Scientist: The target is a c-type cytochrome from Neisseria, possibly one domain of it. Target sequence: MPLTAEEEAKVKAGPSKASNKEDQIKLGKAVYNANCMACHGAEGKGVEGAFPPLANSDYLKADPKRGIHAILKGLSGKITVNGKEYNSVMPAVALNDEDTANVLTYILNSFNNGGGQIHAADVAKERGK
The binder is a nanobody, numbered, like the target, sequentially along the chain shown. Starting sequence: QVQLVETGGGLVQPGGSLKLSCAASGSDFRIFYSGWYRQAPGKQRELVATMFGTRPIISEDSVKGRFTISRDNAKNTVYLQMNSLKPEDTAVYYCNAVLNSKPGELYWGQGTQVTVSS

Backbone model:
């Protein structure tokens, strides 16, 4: 079966080129399953004492840019999430700006995080810092 | 049922080397994330090194330049190469792992003793 025009556009532009929030959530779920789900779980619950929750996360809700920084530069040292301390290492994840934006938009709109949208431009701005 | 098995511990003189292995049982359970920890007598357990996919991270400053973490995908095994060992490295070394097919579950090995003494 030949690819549809939509499928060809995604292949040409890369798997992550999307501008509206609904498309970002669909593409972001795929990025999450491939890069994040093993540690953070299908429901974003993490593992107590090892991997902080992404679901209902006071850490991410306080500043969604923390999610951008964690993906781009990794996260180490002690943090507190929902009243519990985590002192693990999350290495940078090798995602391009669009995949990063899509997965974070998925996380913000899933797992009881109150919504939000991250654009590839937001990620690019933080990567340049 | 998933089991992690550490091997490679033992007694070694200062300046010596050991290579620890952490293997997950079962060919269908590929390691996605693994960490090596150590616990010395009277001390808290500490993270030494992490393997995220194929990406090694050394977390403990006192072992940087001496320890490296690597993996062999064909054997589904993560290694901790320990060089220039010092008496201060004496500890029980534990591995843990997250597996691709078991999202949100963290498995621990039972540990392997490393003793650095003349």
């Amino acid at each position: 079966m030949p690819l549809t025009a939509e499928e060809e556009a995604k292949v040409k532009a890369g798997p992550s080129k999307a501008s509206n929030k609904e498309d970002q959530i669909k593409l972001g779920k795929a990025v999450y399953n491939a890069n994040c789900m093993a540690c953070h779980g299908a429901e974003g619950k993490g593992v107590e004492g090892a991997f902080p929750p992404l679901a209902n996360s006071d850490y991410l809700k306080a500043d969604p840019k923390r999610g951008i920084h964690a993906i781009l530069k990794g996260l180490s040292g002690k943090i507190t999430v929902n009243g519990k301390e985590y002192n693990s290492v999350m290495p940078a994840v090798a995602l391009n700006d669009e995949d990063t934006a899509n997965v974070l938009t998925y996380i913000l709109n899933s797992f009881n995080n109150g919504g939000g949208q991250i654009h590839a431009a937001d990620v690019a701005k933080e990567r340049g810092k | 049922q998933v089991q992690l098995v550490e091997t490679g511990g033992g007694l070694v003189q200062p300046g010596g080397s050991l290579k620890l292995s952490c293997a997950a049982s079962g060919s269908d359970f590929r390691i996605f994330y693994s960490g090596w920890y150590r616990q010395a007598p009277g001390k808290q357990r500490e993270l030494v090194a992490t393997m995220f996919g194929t990406r090694p991270i050394i977390s403990e400053d006192s072992v940087k330049g001496r320890f490296t973490i690597s993996r062999d995908n064909a054997k589904n095994t993560v290694y901790l190469q320990m060089n220039s060992l010092k008496p201060e490295d004496t500890a029980v070394y534990y591995c843990n792992a997250v597996l691709n097919s078991k999202p949100g579950e963290l498995y621990w090995g039972q540990g392997t003793q490393v003793t650095v003494s003349s």
Every structure and every ranking we discuss is computed, resting on a predicted interface score and not on a measurement. The first mutant is Phe52Ile + Leu99Trp + Gly104Met. What do those positions do beforehand?

Colleague: Phe52, in CDR2, rests against the target's Pro91 and Val93. In CDR3, Leu99 only grazes Ala38, while Gly104 forms a backbone-to-backbone hydrogen bond with Ala38. The mutant scores below the starting design, which stays the running best. Ile52 keeps Pro91 but loses Val93, Trp99 finds no lasting contact, and Met104 leans on Val47 as the glycine's hydrogen bond disappears. The whole pose shifts, too. Perhaps the added bulk at 104 disturbs that close backbone pairing, but three mutations arrive together, so none can be blamed alone.

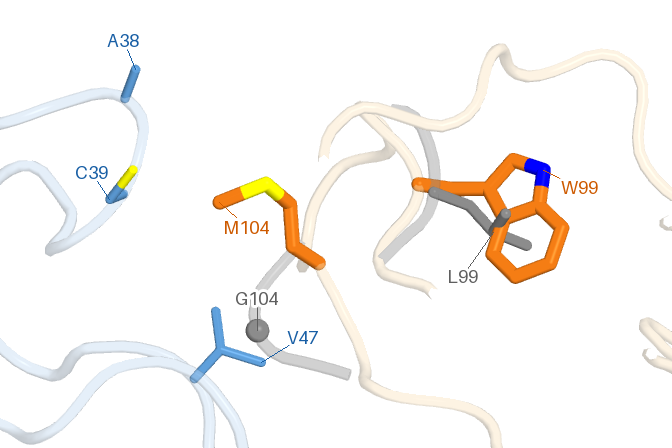
Gly104Met and Leu99Trp in close-up, the old binder laid onto the new pose: old side chains gray, new ones orange, and the target's Ala38, Cys39 and Val47 blue. These views use one predicted model apiece and draw its polar contacts as dashes; some don't hold up in repeat predictions, and the text doesn't count them.

Scientist: Next is Asn100Pro + Glu105Lys, both in CDR3. The second reverses a charge.

Colleague: Asn100 has no steady contact with the target, and Glu105 lightly touches Ala38 and Val47. This mutant also scores below the running best, so neither mutation is kept. Yet little changes at the interface: Pro100 now brushes Ala38, and Lys105 makes the same light contacts as the glutamate. The contacts don't explain the drop.

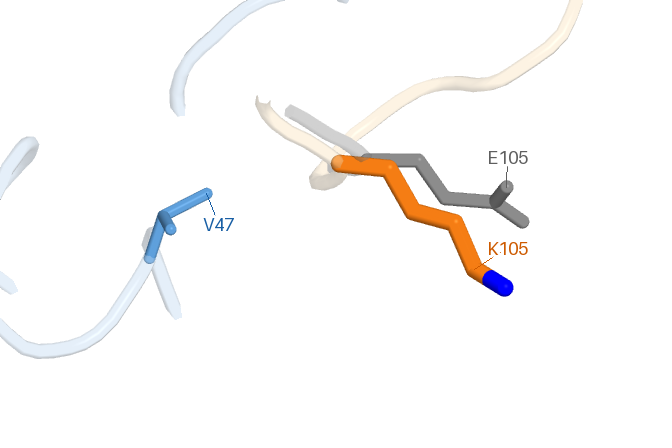
Glu105Lys in close-up, with the target's Val47.

Scientist: Then Val98Glu + Pro103Ile + Gly104Asn, again all in CDR3. What is at stake there?

Colleague: Val98 sits in a mostly nonpolar patch formed by the target's Ala38, Cys39 and Phe51. Pro103 rests against Met37, and Gly104 holds its backbone hydrogen bond to Ala38. The score falls far below the running best, and the model can no longer place the three new residues reliably. A likely contributor is the negative charge that Glu98 brings to a greasy patch, though the other two mutations may share the blame.

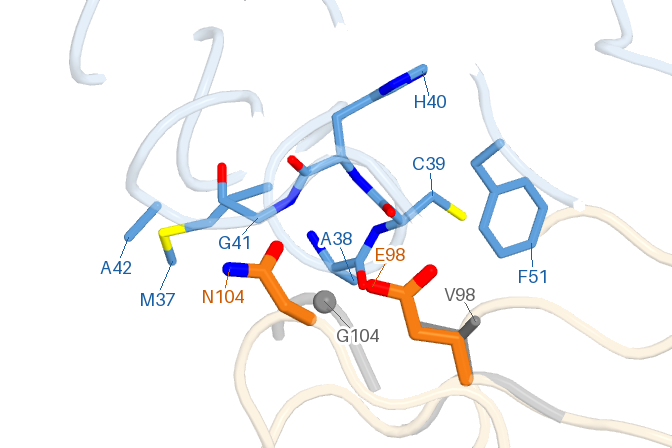
Gly104Asn and Val98Glu in close-up, the variant laid onto the earlier design's pose, with the target's Met37, Ala38, Cys39, His40, Gly41, Ala42 and Phe51.

Scientist: Now Gly53Arg + Asn100Pro. The proline returns, this time beside a CDR2 mutation.

Colleague: Neither Gly53 nor Asn100 has a steady contact beforehand. This mutant scores above the running best and replaces it, so Arg53 and Pro100 are both carried forward. The Arg53 side chain hydrogen-bonds to the backbone of Ala34 and to Asn35, while Pro100 only skims Ala38. The long, polar arginine probably supplies most of the gain, since glycine has no side chain to reach with. Still, the pair is never separated here.

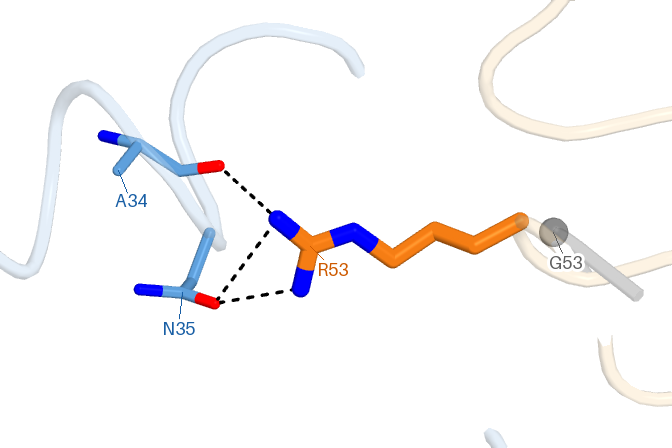
Gly53Arg in close-up, with the target's Ala34 and Asn35.

Scientist: On that new background, Phe32Ile + Pro103Tyr + Gly104Asp?

Colleague: Phe32, in CDR1, covers the target's Asn35, Ala38 and Cys39. Pro103 and Gly104 still contact Met37 and Ala38 as before. The mutant scores far below the running best. Ile32 and Tyr103 find no steady partner, Asp104 merely brushes Val47, and the pose moves enough to cost Arg53 its hydrogen bond to Asn35. Isoleucine is smaller than phenylalanine and lacks its flat ring, which may leave that surface uncovered, but the three effects can't be untangled.

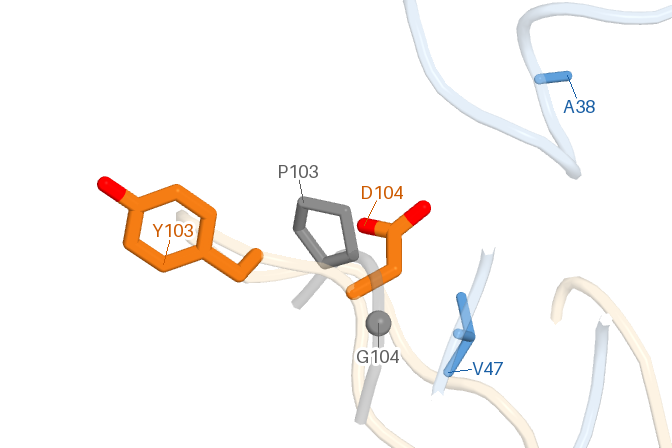
Gly104Asp and Pro103Tyr in close-up, the old binder laid onto the new pose, with the target's Ala38 and Val47.

Scientist: Phe32His + Arg55Gln + Gly104Leu touches all three CDRs. What does Arg55 do?

Colleague: Arg55, in CDR2, lies against Pro91 and Ala92, and its side chain hydrogen-bonds to the backbone of Ala92. Phe32 and Gly104 have the roles already described. The result is far below the running best, with none of the replacements confidently placed. Histidine is more polar than phenylalanine and glutamine lacks arginine's charge, so both may suit their sites less well. That remains a guess when the pose itself is uncertain.

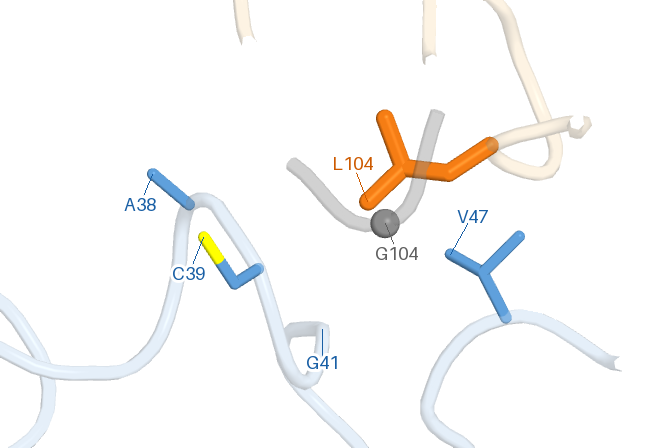
Gly104Leu in close-up, with the target's Ala38, Cys39, Gly41 and Val47.

Scientist: What about Tyr33Trp + Thr54Val + Arg55Leu?

Colleague: Tyr33, in CDR1, rests against Cys39 and Phe51. Thr54 touches nothing steadily, and Arg55 has the contacts just described. The mutant scores below the running best, though not by the large margin of the last one. Trp33 keeps both of tyrosine's contacts and Val54 remains idle, whereas Leu55 only grazes Pro91 and Ala92. The contacts therefore point to position 55, where leucine's side chain can't hydrogen-bond, but they don't prove it.

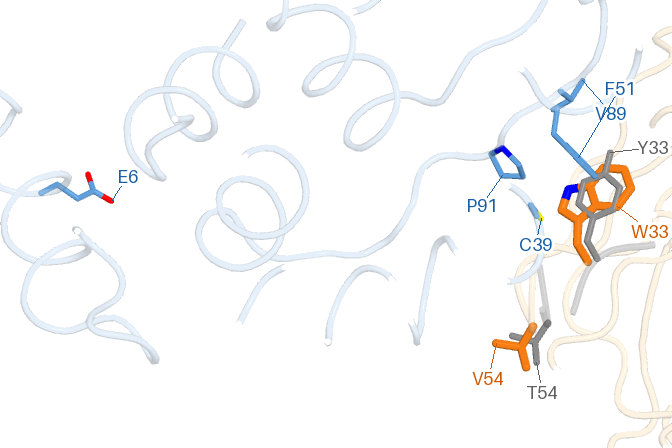
Tyr33Trp and Thr54Val in close-up, with the target's Glu6, Cys39, Phe51, Val89 and Pro91.

Scientist: Arg55Lys + Leu106Ile looks gentler: one keeps the positive charge, the other stays greasy.

Colleague: Leu106, in CDR3, sits against Phe51, and Arg55 is still bound to Ala92. Even so, the score drops far below the running best. Ile106 retains Phe51, but Lys55 merely brushes Ala92, without the hydrogen bond. Positive charge alone seems not to replace arginine here, although Leu106Ile could also contribute.

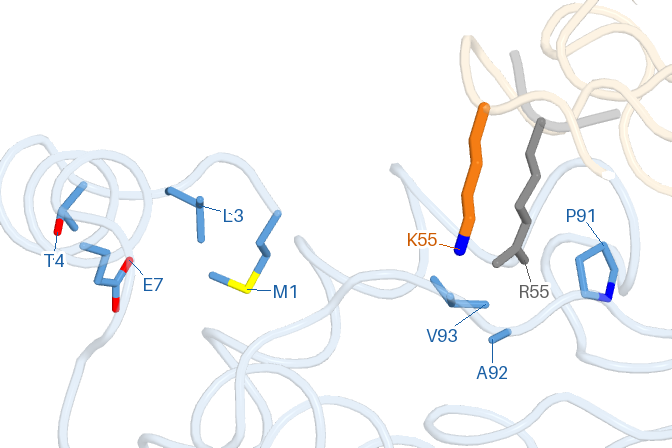
Arg55Lys in close-up, with the target's Met1, Leu3, Thr4, Glu7, Pro91, Ala92 and Val93.

Scientist: And Val98Ile + Gly104Arg?

Colleague: Val98 fills the patch at Ala38, Cys39 and Phe51, and Gly104 keeps its backbone bond to Ala38. This mutant lands far below the running best, and the model is unsure where either new side chain goes. Val98Ile is a small change and Gly104Arg a drastic one, so the bulky, charged arginine is the likelier problem, but the pair isn't separated.

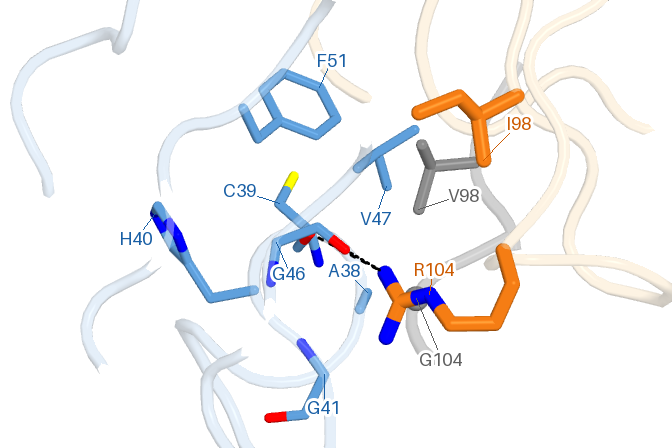
Gly104Arg and Val98Ile in close-up, with the target's Ala38, Cys39, His40, Gly41, Gly46, Val47 and Phe51.

Scientist: Next, Tyr33Phe + Phe52Val + Arg55His.

Colleague: Tyr33 touches Cys39 and Phe51, Phe52 touches Pro91 and Val93, and Arg55 holds Ala92. The outcome is far below the running best. Phe33 preserves tyrosine's contacts, Val52 keeps only Pro91, and His55 has no steady contact at all. The losses fall at 52 and 55, where both new side chains are shorter than the old ones; which matters more is unclear.

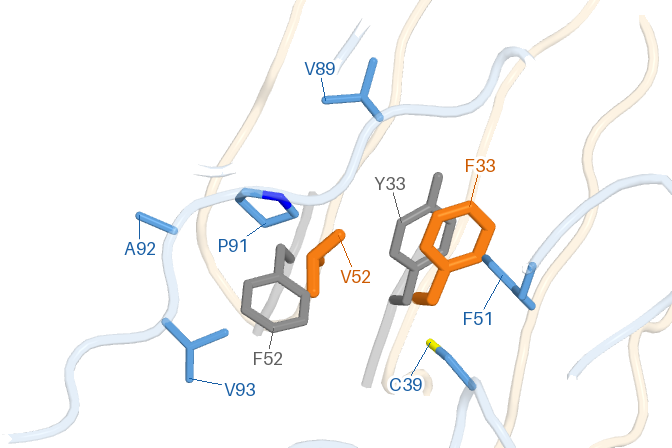
Tyr33Phe and Phe52Val in close-up, with the target's Cys39, Phe51, Val89, Pro91, Ala92 and Val93.

Scientist: Phe52Leu + Arg55Leu + Pro103Leu puts leucine at three contact positions.

Colleague: Those positions hold Pro91 and Val93, Pro91 and Ala92, and Met37, respectively. The mutant scores far below the running best, and the model gives no dependable placement for any of the leucines. Leucine is nonpolar, but it offers neither phenylalanine's ring nor arginine's charge, which may be why it serves poorly as a general substitute.

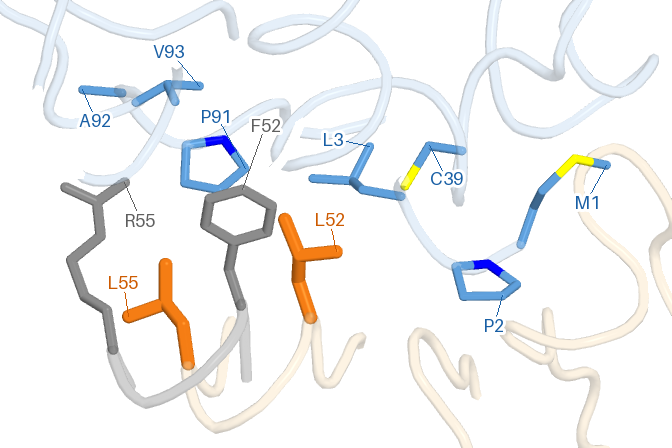
Arg55Leu and Phe52Leu in close-up, with the target's Met1, Pro2, Leu3, Cys39, Pro91, Ala92 and Val93.

Scientist: Phe52Val + Ile57Leu leaves Arg55 alone. Both stay nonpolar.

Colleague: Phe52 spans Pro91 and Val93, and Ile57, also in CDR2, rests against Pro91. Again the score is far below the running best. Val52 loses Val93, and Leu57 moves from Pro91 to Val89. Being greasy is apparently not enough: the smaller valine covers less surface, although Ile57Leu may add to the loss.

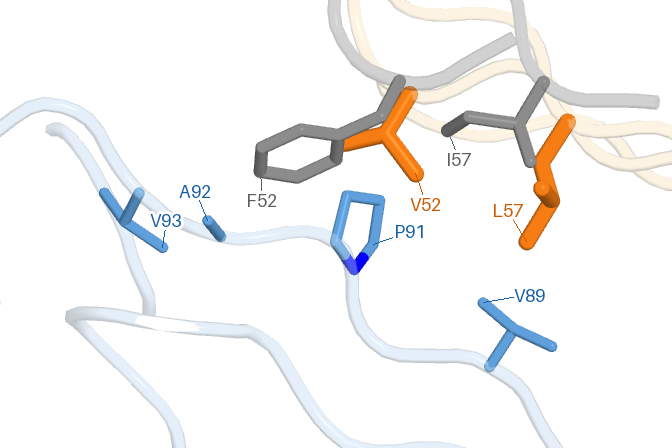
Phe52Val and Ile57Leu in close-up, with the target's Val89, Pro91, Ala92 and Val93.

Scientist: Thr50Gln + Leu99Asp + Glu105Lys brings the lysine back on the current background.

Colleague: Thr50, in CDR2, has no steady contact, Leu99 skims Ala38, and Glu105 lightly touches Ala38 and Val47. This one scores above the running best and takes its place, so Gln50, Asp99 and Lys105 join Arg53 and Pro100. Gln50's side chain hydrogen-bonds to the backbone of Val89 and lies against Val89 and Pro91. Asp99 has no steady contact, and Lys105 touches what the glutamate did. The longer, polar glutamine is the best explanation in the contacts, but it isn't tested alone.

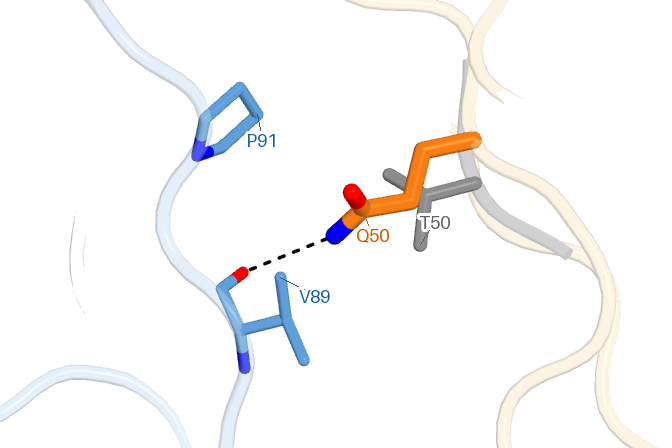
Thr50Gln in close-up, with the target's Val89 and Pro91.

Scientist: On top of that, Tyr33Leu + Phe52Leu + Pro103Asn?

Colleague: In the new running best, Tyr33 sits against Phe51 only; Phe52 and Pro103 keep their usual partners. The mutant scores far below it, and none of the three replacements is placed with confidence. Two aromatic rings vanish at once, which probably weakens the nonpolar contact, but Pro103Asn changes as well.

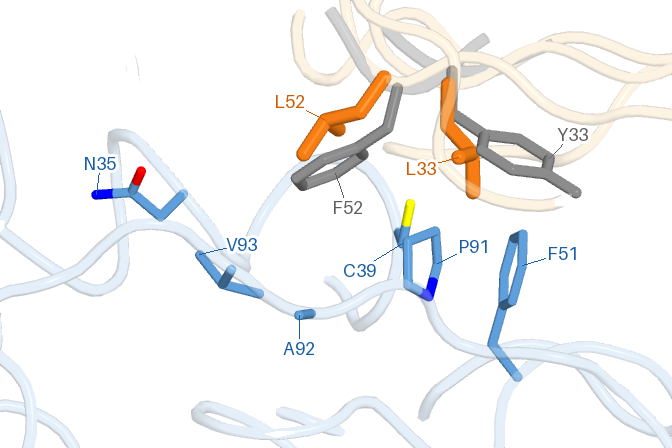
Phe52Leu and Tyr33Leu in close-up, the variant laid onto the earlier design's pose, with the target's Asn35, Cys39, Phe51, Pro91, Ala92 and Val93.

Scientist: Finally, Gln50Thr + Arg53Gly + Gly104Arg. The first two restore the starting residues.

Colleague: Gln50 holds Val89 and Pro91. Arg53 holds Ala34 and Asn35, despite lying near the like-charged Lys10, and Gly104 pairs with Ala38. The score falls far below the running best. Thr50 just grazes Val89 and Gly53 touches nothing steadily. Arg104's side chain does hydrogen-bond to the backbone of Ala38 and Cys39, and it rests against Val47, yet the pose shifts. The new contacts evidently don't make up for the combined losses.

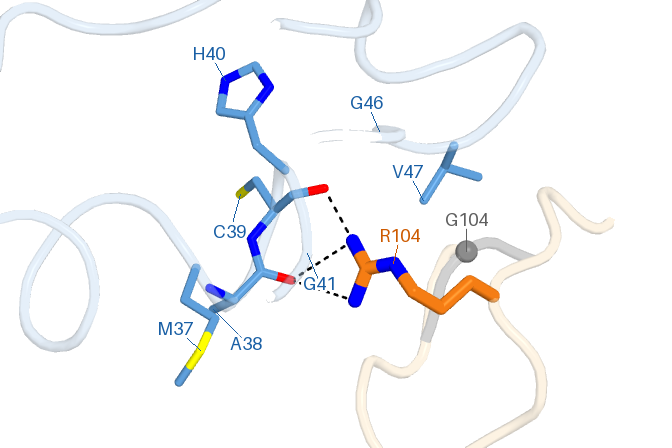
Gly104Arg in close-up, the old binder laid onto the new pose, with the target's Met37, Ala38, Cys39, His40, Gly41, Gly46 and Val47.

Scientist: So which design finishes on top, and what does it teach?

Colleague: The best is the mutant that brought in Gln50, Asp99 and Lys105, on top of Arg53 and Pro100. It scores far above the start, with moderate confidence in its predicted interface. Final sequence: QVQLVETGGGLVQPGGSLKLSCAASGSDFRIFYSGWYRQAPGKQRELVAQMFRTRPIISEDSVKGRFTISRDNAKNTVYLQMNSLKPEDTAVYYCNAVDPSKPGKLYWGQGTQVTVSS

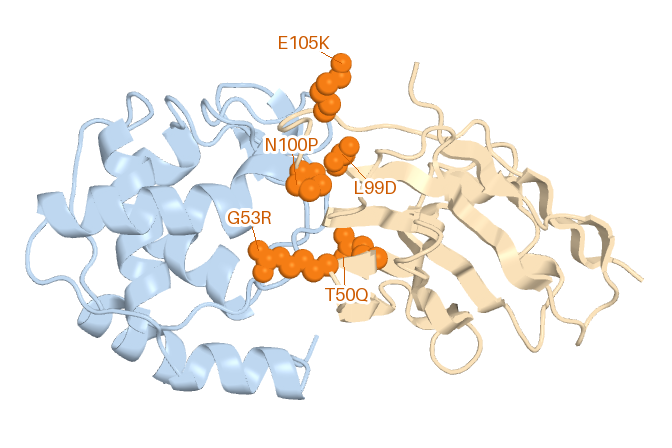
The whole final complex, target pale blue and binder pale orange, with the side chains that differ from the start as orange spheres.

Scientist: Then what does this target want from a binder?

Colleague: The predictions favor a nonpolar core edged with well-placed polar side chains. Phe32 covers Asn35, Ala38 and Cys39, and Phe52 covers Pro91 and Val93. Every mutant that replaces either one scores lower, so keep large aromatic rings there. Val98 suits the patch at Ala38, Cys39 and Phe51, where a charge looks risky. Tyr33 is less settled: tryptophan and phenylalanine keep its contacts, but only in mutants that fail alongside other mutations.

Around that core, position 55 favors arginine. In the final model it forms a salt bridge with Glu7 and hydrogen-bonds to the backbone of Ala92; lysine, glutamine, histidine and leucine all appear in lower-scoring mutants. Long polar side chains also look useful at 50 and 53, where glutamine reaches Val89 and arginine reaches Ala34 and Asn35.

Keep Gly104 for its backbone bond to Ala38, since every larger residue tried there comes with a drop, and keep Pro103 against Met37. Those losses all come in combinations, so they are cautions, not proofs. Pro100 and Lys105 appear in both better and worse mutants, so their own effects remain open.